# Designing a minibinder against a Streptomyces HxlR family regulator

An arginine projects from one helix of the target, and in the starting design four binder side chains gather around it, two of them acidic. The surrounding site mixes charged residues with nonpolar surface. The target is an HxlR family transcriptional regulator from Streptomyces, possibly just one domain of it, and the binder is a helical protein of 65 residues.

Target sequence: MTRSRAQDPNVCGVTAAIAVIDGKWKTSLLWLLESGPQRPGELRRRLPGLSEKVLTQALREMVEDGLVHREVHDVLPLKTVYSLTAFGRELSELLGPLSDWGHRRLERLAAS

Starting binder: MSELIRVFIIELGLDIEEVIEMDQEEQDRFFEEVIRENGLDITVDDFLDYFLMAYWEYLDEEEEQ

The two are predicted to dock like this:
Amino acid sequence: MTRSRAQDPNVCGVTAAIAVIDGKWKTSLLWLLESGPQRPGELRRRLPGLSEKVLTQALREMVEDGLVHREVHDVLPLKTVYSLTAFGRELSELLGPLSDWGHRRLERLAAS
Amino acid sequence: MSELIRVFIIELGLDIEEVIEMDQEEQDRFFEEVIRENGLDITVDDFLDYFLMAYWEYLDEEEEQ
Repeated sequence: MTRSRAQDPNVCGVTAAIAVIDGKWKTSLLWLLESGPQRPGELRRRLPGLSEKVLTQALREMVEDGLVHREVHDVLPLKTVYSLTAFGRELSELLGPLSDWGHRRLERLAAS
Repeated sequence: MSELIRVFIIELGLDIEEVIEMDQEEQDRFFEEVIRENGLDITVDDFLDYFLMAYWEYLDEEEEQ
């Protein structure tokens, strides 16, 4: 039940933020990229069960959303390196407190 | 650069749609075999990079249709 006026400034911003991390793997990719730039092979080895199809699609969306920078090195052999933009790093840092809240919710569910 | 990568994959006879659906272990064994049989002086990670660059462009072309 969404009304545009009631949700314009605050709900739109939160909704927009949630939309860019929508999907199973994007928050994990943000966390992995916090440690620095990584090649696709490094990313997939750290995320068992992640197919190259899904990895590529998630990274394309994150680049389009301004969260990830894709750099292709011109020196053979060619290499692709993914890193967080400044904007992506801001979002990644906000996920820490959110994760803490989520863990506390899980603890509350386990106690009931 | 993208055209060179596509030509590289085509020249080796790789089916992008088939290879992208392989799981990680199957894909690594496949790339190792292709590298060895063709005498390529690159690692599996390098080959994966080339393959995923080609896949990226494949997806770009689908979006333009």

All structures and outcomes here are model predictions, not experimental findings. Each step mutates the best design so far, called the reference, and is compared with it. Mutated residues always belong to the binder, and their partners to the target.

## Helix 4 and its neighbors

Step 1 makes L48→H, D49→Q and W56→H in binder helix 4. L48 lies against target R44 and E52, D49 pairs with R39, and W56 covers T56, R60, R70 and Y82. The variant is a far poorer predicted binder, with no reliable placement on the target. Losing two nonpolar side chains and a charge together may be too costly.

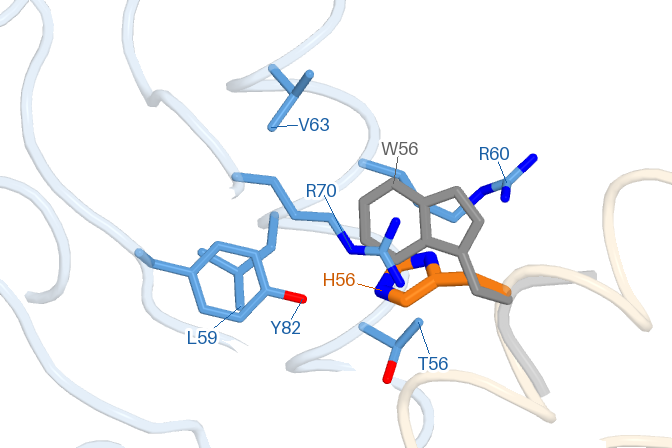
W56→H, overlaid on the earlier pose near target T56, R60, R70 and Y82, with the old side chain gray, the new one orange and the target blue. Throughout, dashed lines are the polar contacts of just the one model drawn; the discussion ignores those that don't recur across predictions.

Step 2 combines Y50→H, L59→Y, D60→E and E63→L. Y50 rests on target P77 and L78, while the other three meet the arginine introduced above, R60, the two acids through salt bridges. The result is far inferior by the score. Its position is uncertain, so disruption around target R60 is only one possible cause.

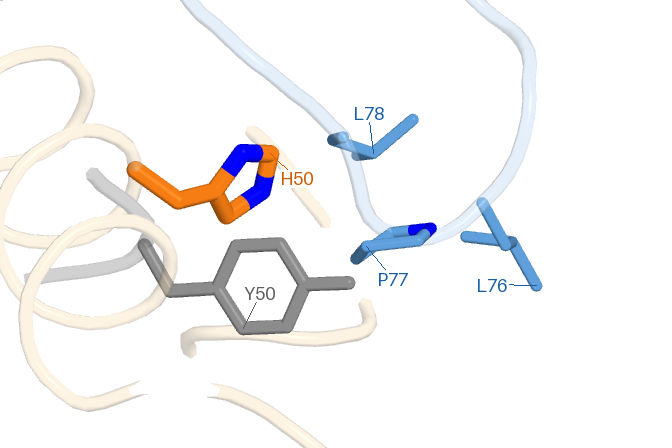
Y50→H, overlaid on the earlier pose beside target P77 and L78.

Step 3 tries Q27→K, D46→E, F47→L and D60→E. Q27 hydrogen-bonds to target R44, D46 and D60 pair with R39 and R60, and F47 has no stable partner. The score is essentially unchanged, and the reference stays. K27 forms a salt bridge with target E52, while both longer acids only graze their arginines. Gains and losses may cancel.

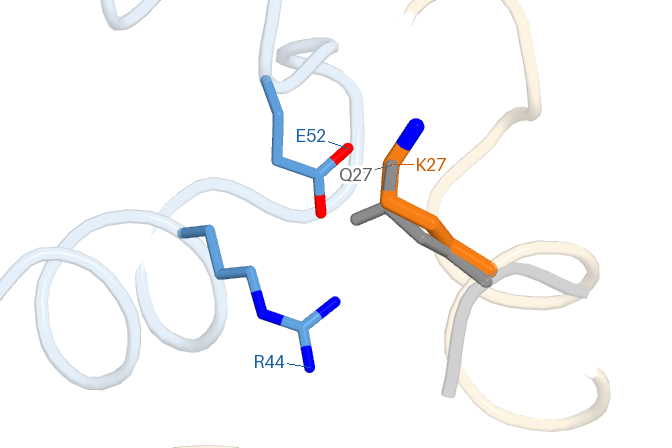
Q27→K with target R44 and E52.

Step 4 introduces D28→T, L52→F and E63→I. The acids form salt bridges with target R44 and R60 respectively, and L52 contacts P40 and E52. The modelled interface deteriorates sharply. F52 reaches further, to target L55, T56 and Y82, but both salt bridges vanish, which plausibly outweighs the added packing.

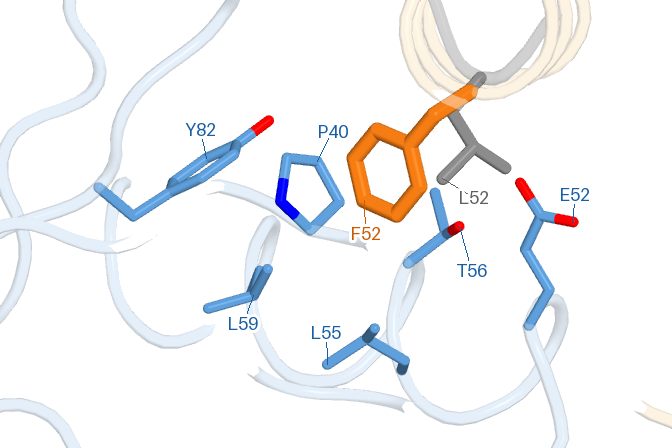
L52→F among target P40, E52, L55, T56 and Y82.

In step 5 the mutations are D49→L, L59→K and E63→D. D49 pairs with target R39 and touches P40 and K79, while the other two contact R60. Predicted binding is much poorer, and no dependable pose emerges. Removing an acid beside one arginine and placing a lysine beside another probably spoils the charge match.

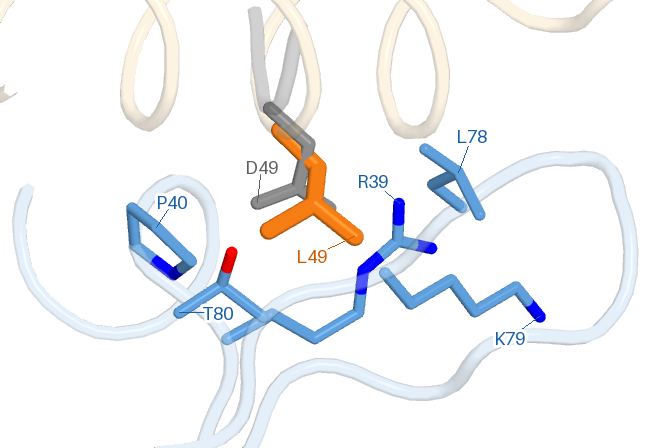
D49→L, overlaid on the earlier pose near target R39, P40 and K79.

Step 6 makes I5→E, D46→W, L48→H and W56→Y. I5 touches target L78, D46 pairs with R39, L48 meets R44 and E52, and W56 spans the patch from T56 to Y82. This design is far inferior by the score and cannot be placed with confidence. As in step 1, positions 48 and 56 change together, so their effects cannot be separated.

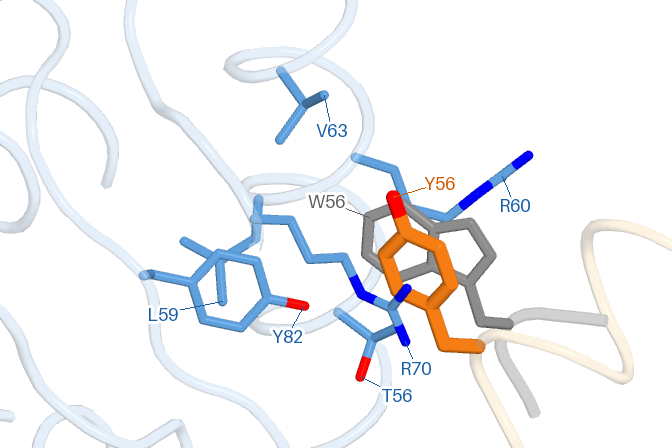
W56→Y with target T56, R60, R70 and Y82.

## The surface around target P40 and E52

Step 7 combines I20→A, L48→F and L52→F. I20, in binder helix 2, leans on target E52 and K53. Both leucines touch E52, with L48 also on R44 and L52 on P40. The modelled interface improves, and this design becomes the reference.

F48 adds target P40 and G41 to its contacts, F52 adds L55, T56 and Y82, and A20 makes a backbone-to-backbone hydrogen bond with K53. The rings probably cover this surface more fully, while the small alanine may let the backbones approach. F52 made the same contacts in step 4, so it does not guarantee a gain.

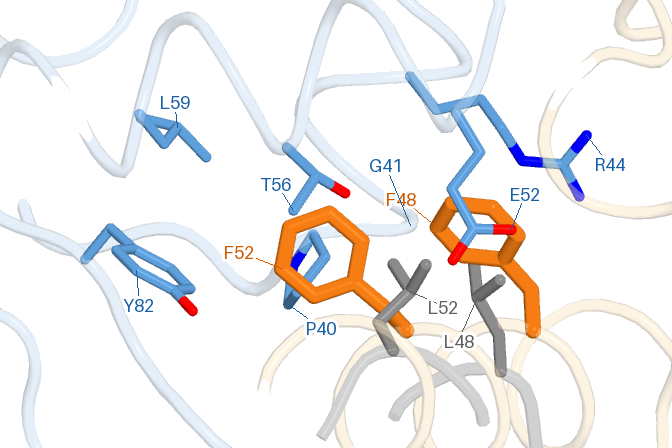
L52→F and L48→F against target P40, G41, R44, E52, T56 and Y82.

Step 8 tries Q24→E, D45→W, Y50→V and M53→E. Q24, in binder helix 3, hydrogen-bonds to the target backbone at R44, L47 and L50. D45 pairs with R45, Y50 touches L78, and M53 lies along L78, K79 and T80. The variant is a much poorer predicted binder, without a trustworthy pose. Glutamate cannot donate hydrogen bonds as glutamine does, which may be one cause among several.

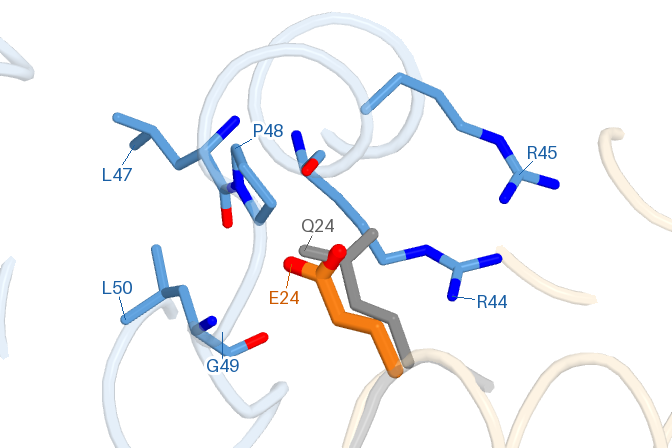
Q24→E, overlaid on the earlier pose beside target R44, L47 and L50.

Step 9 brings V19→A, Y50→L, F51→N and M53→I. V19 has no lasting contact, Y50 rests on target L78, F51 on E52, and M53 on L78 through T80. The design is superior by the score and takes over as the reference.

N51 now hydrogen-bonds to target E52, and binder A20 gains a backbone bond to the same residue. I53 keeps the methionine's contacts, while A19 and the binder's L50 only brush the target. Better polar pairing around E52 is a plausible reason, though no mutation is tested alone.

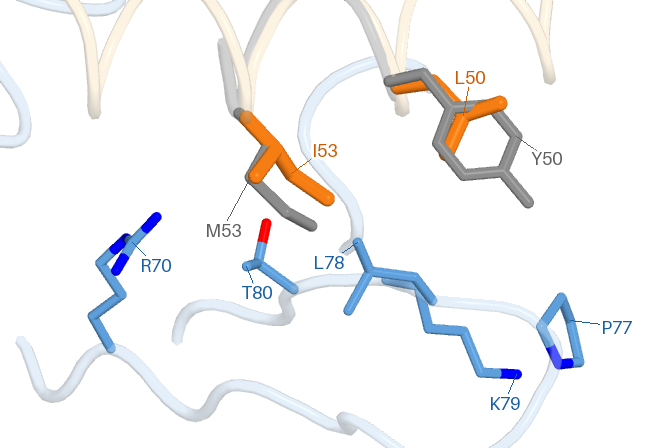
M53→I and Y50→L beside target L78, K79 and T80.

Step 10 makes Q24→L, D46→E, D49→E and F52→L. Q24 bonds to the target backbone, both aspartates pair with R39, and F52 spreads from P40 to Y82. The modelled interface deteriorates greatly. E49 keeps its salt bridge, but L24 loses the backbone bonds, E46 disengages, and L52 no longer reaches target L55, T56 or Y82. These losses probably add up.

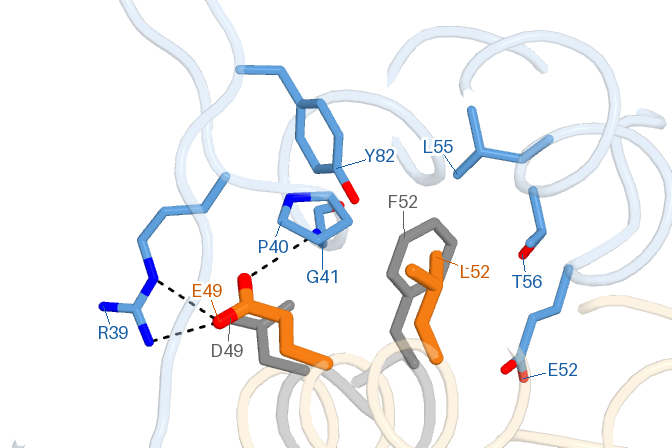
F52→L and D49→E with target R39, P40, E52, L55, T56 and Y82.

## The arginines and the edges of the site

Step 11 combines F48→Y, D49→E, L59→E and E63→G. F48 covers target P40, G41, R44 and E52, D49 binds R39 and the G41 backbone, and the other two meet R60. By the score, the variant is far inferior. With no settled pose, the cause is unclear: the added hydroxyl may crowd the interface, and glycine both removes a salt bridge and tends to destabilize helices.

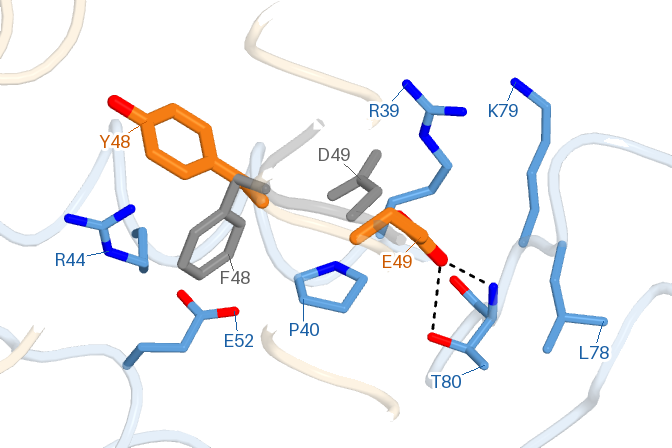
D49→E and F48→Y, overlaid on the earlier pose near target R39, P40, R44 and E52.

Step 12 introduces S2→E, D46→E and D60→E. S2 makes no regular contact, and the aspartates pair with target R39 and R60. This is a poorer predicted binder. Both salt bridges disappear, as does the hydrogen bond from the W56 backbone to target R60. The charges at 46 and 60 are unchanged, so side-chain length probably matters, although step 3 absorbed both mutations, perhaps through its new salt bridge.

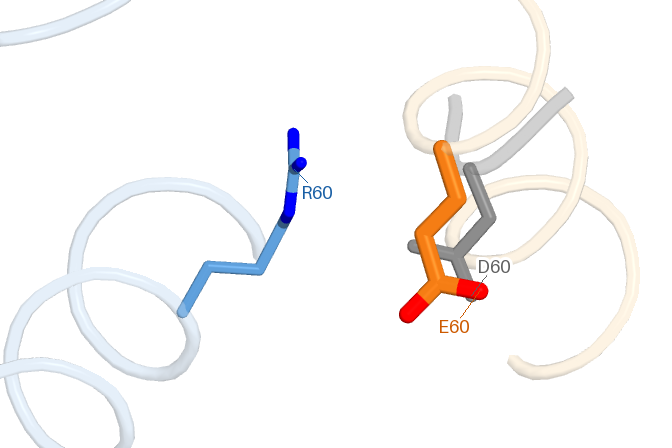
D60→E beside target R60.

Step 13 tries L4→E, R6→I, Q24→E and D60→E. L4 grazes target L78, R6 has no consistent partner, Q24 bonds to the target backbone, and D60 pairs with R60. The modelled interface deteriorates. E24 trades its backbone bonds for a salt bridge with target R45, and E60 again slips from its arginine. The new ion pair apparently fails to repay those losses.

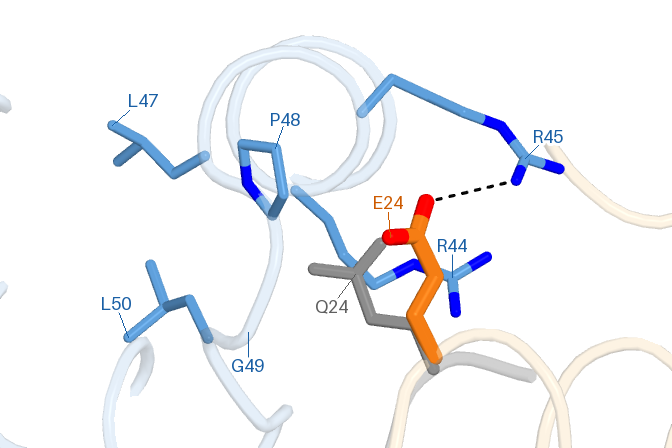
Q24→E near target R44, R45, L47 and L50.

In step 14 the mutations are M1→G, F47→L and E61→Q, none at a residue in stable contact with the target. The design is inferior by the score. G1 brushes target D74 and L78, and binder A20 loses its backbone bond to E52, while other contacts come and go. The contacts offer no clear explanation, though F47 might support the binder's own fold.

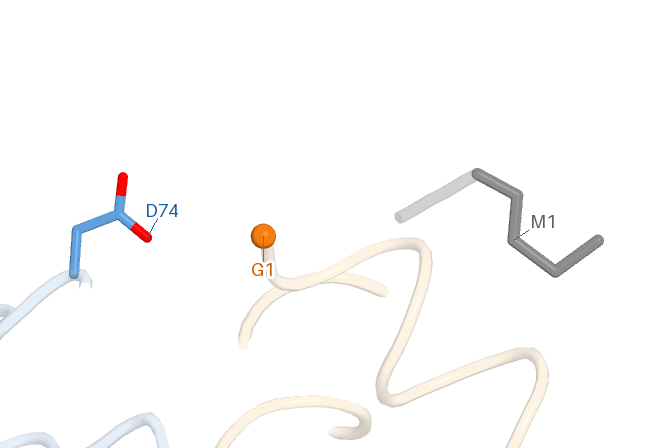
M1→G near target D74, with the old binder overlaid on the new pose.

Step 15 makes E21→A, Q24→M, D46→E and D60→E. The three acids pair with target K53, R39 and R60 respectively, and Q24 holds the target backbone. Predicted binding is poorer. All three salt bridges go, and M24 lies against target R44 and R45 without hydrogen bonds. Nonpolar contact seems an inadequate substitute for so much polar pairing.

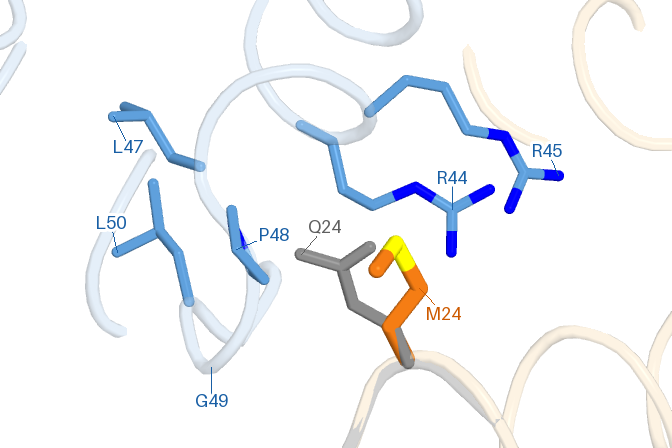
Q24→M near target R44, R45, L47 and L50.

Step 16 combines A20→V, D23→S, Q27→L and I53→E. A20 makes backbone bonds with target E52 and K53, D23 has no steady partner, Q27 hydrogen-bonds to R44 and E52, and I53 lies on L78 through T80. The modelled interface deteriorates severely. E53 gains bonds to target R70 and Y82, but V20 loses the backbone bond to E52 and L27 loses both hydrogen bonds. Those losses, and the cost of partly burying a charge, probably dominate.

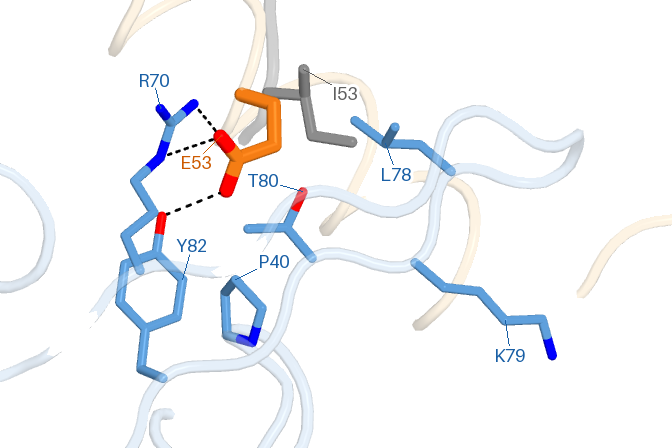
I53→E among target R70, L78, T80 and Y82.

## The whole interface

The best design is that of step 9, which also carries the mutations of step 7. It is a far better predicted binder than the start, with a confidently modelled interface.

Final binder: MSELIRVFIIELGLDIEEAAEMDQEEQDRFFEEVIRENGLDITVDDFFDLNFIAYWEYLDEEEEQ

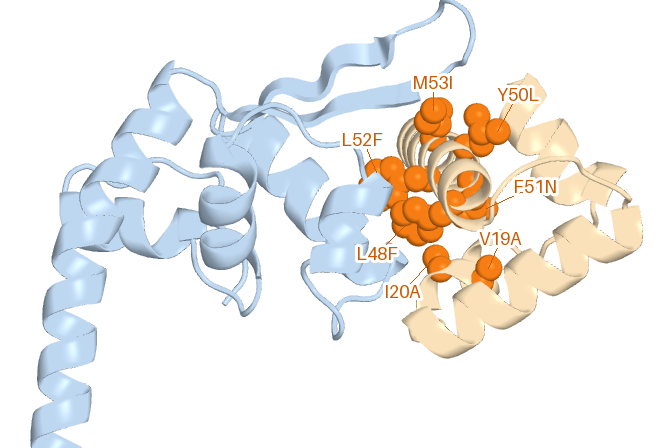
The final complex, with the target pale blue, the binder pale orange and side chains that differ from the start as orange spheres.

Because the mutations came in groups, the preferences at single positions are inferences. The predictions favor an aromatic center on binder helix 4: F48 and F52 around target P40, and W56 against target L59, R60, R70 and Y82. Beside it, a nonpolar side chain such as I53 suits target L78 through T80.

They also favor acids facing the target's basic residues: E21 for K53, D28 and D45 for R44 and R45, D46 and D49 for R39, and D60 and E63 for R60. Neutral hydrogen bonds complete the fit, with Q24 reaching the target backbone, and Q27, N51 and the backbone of a small A20 engaging target E52.

The predictions argue against stripping these acids, lengthening D46 or D60 to glutamate, replacing Q24, enlarging A20, shrinking the aromatics or putting a charge at binder position 53.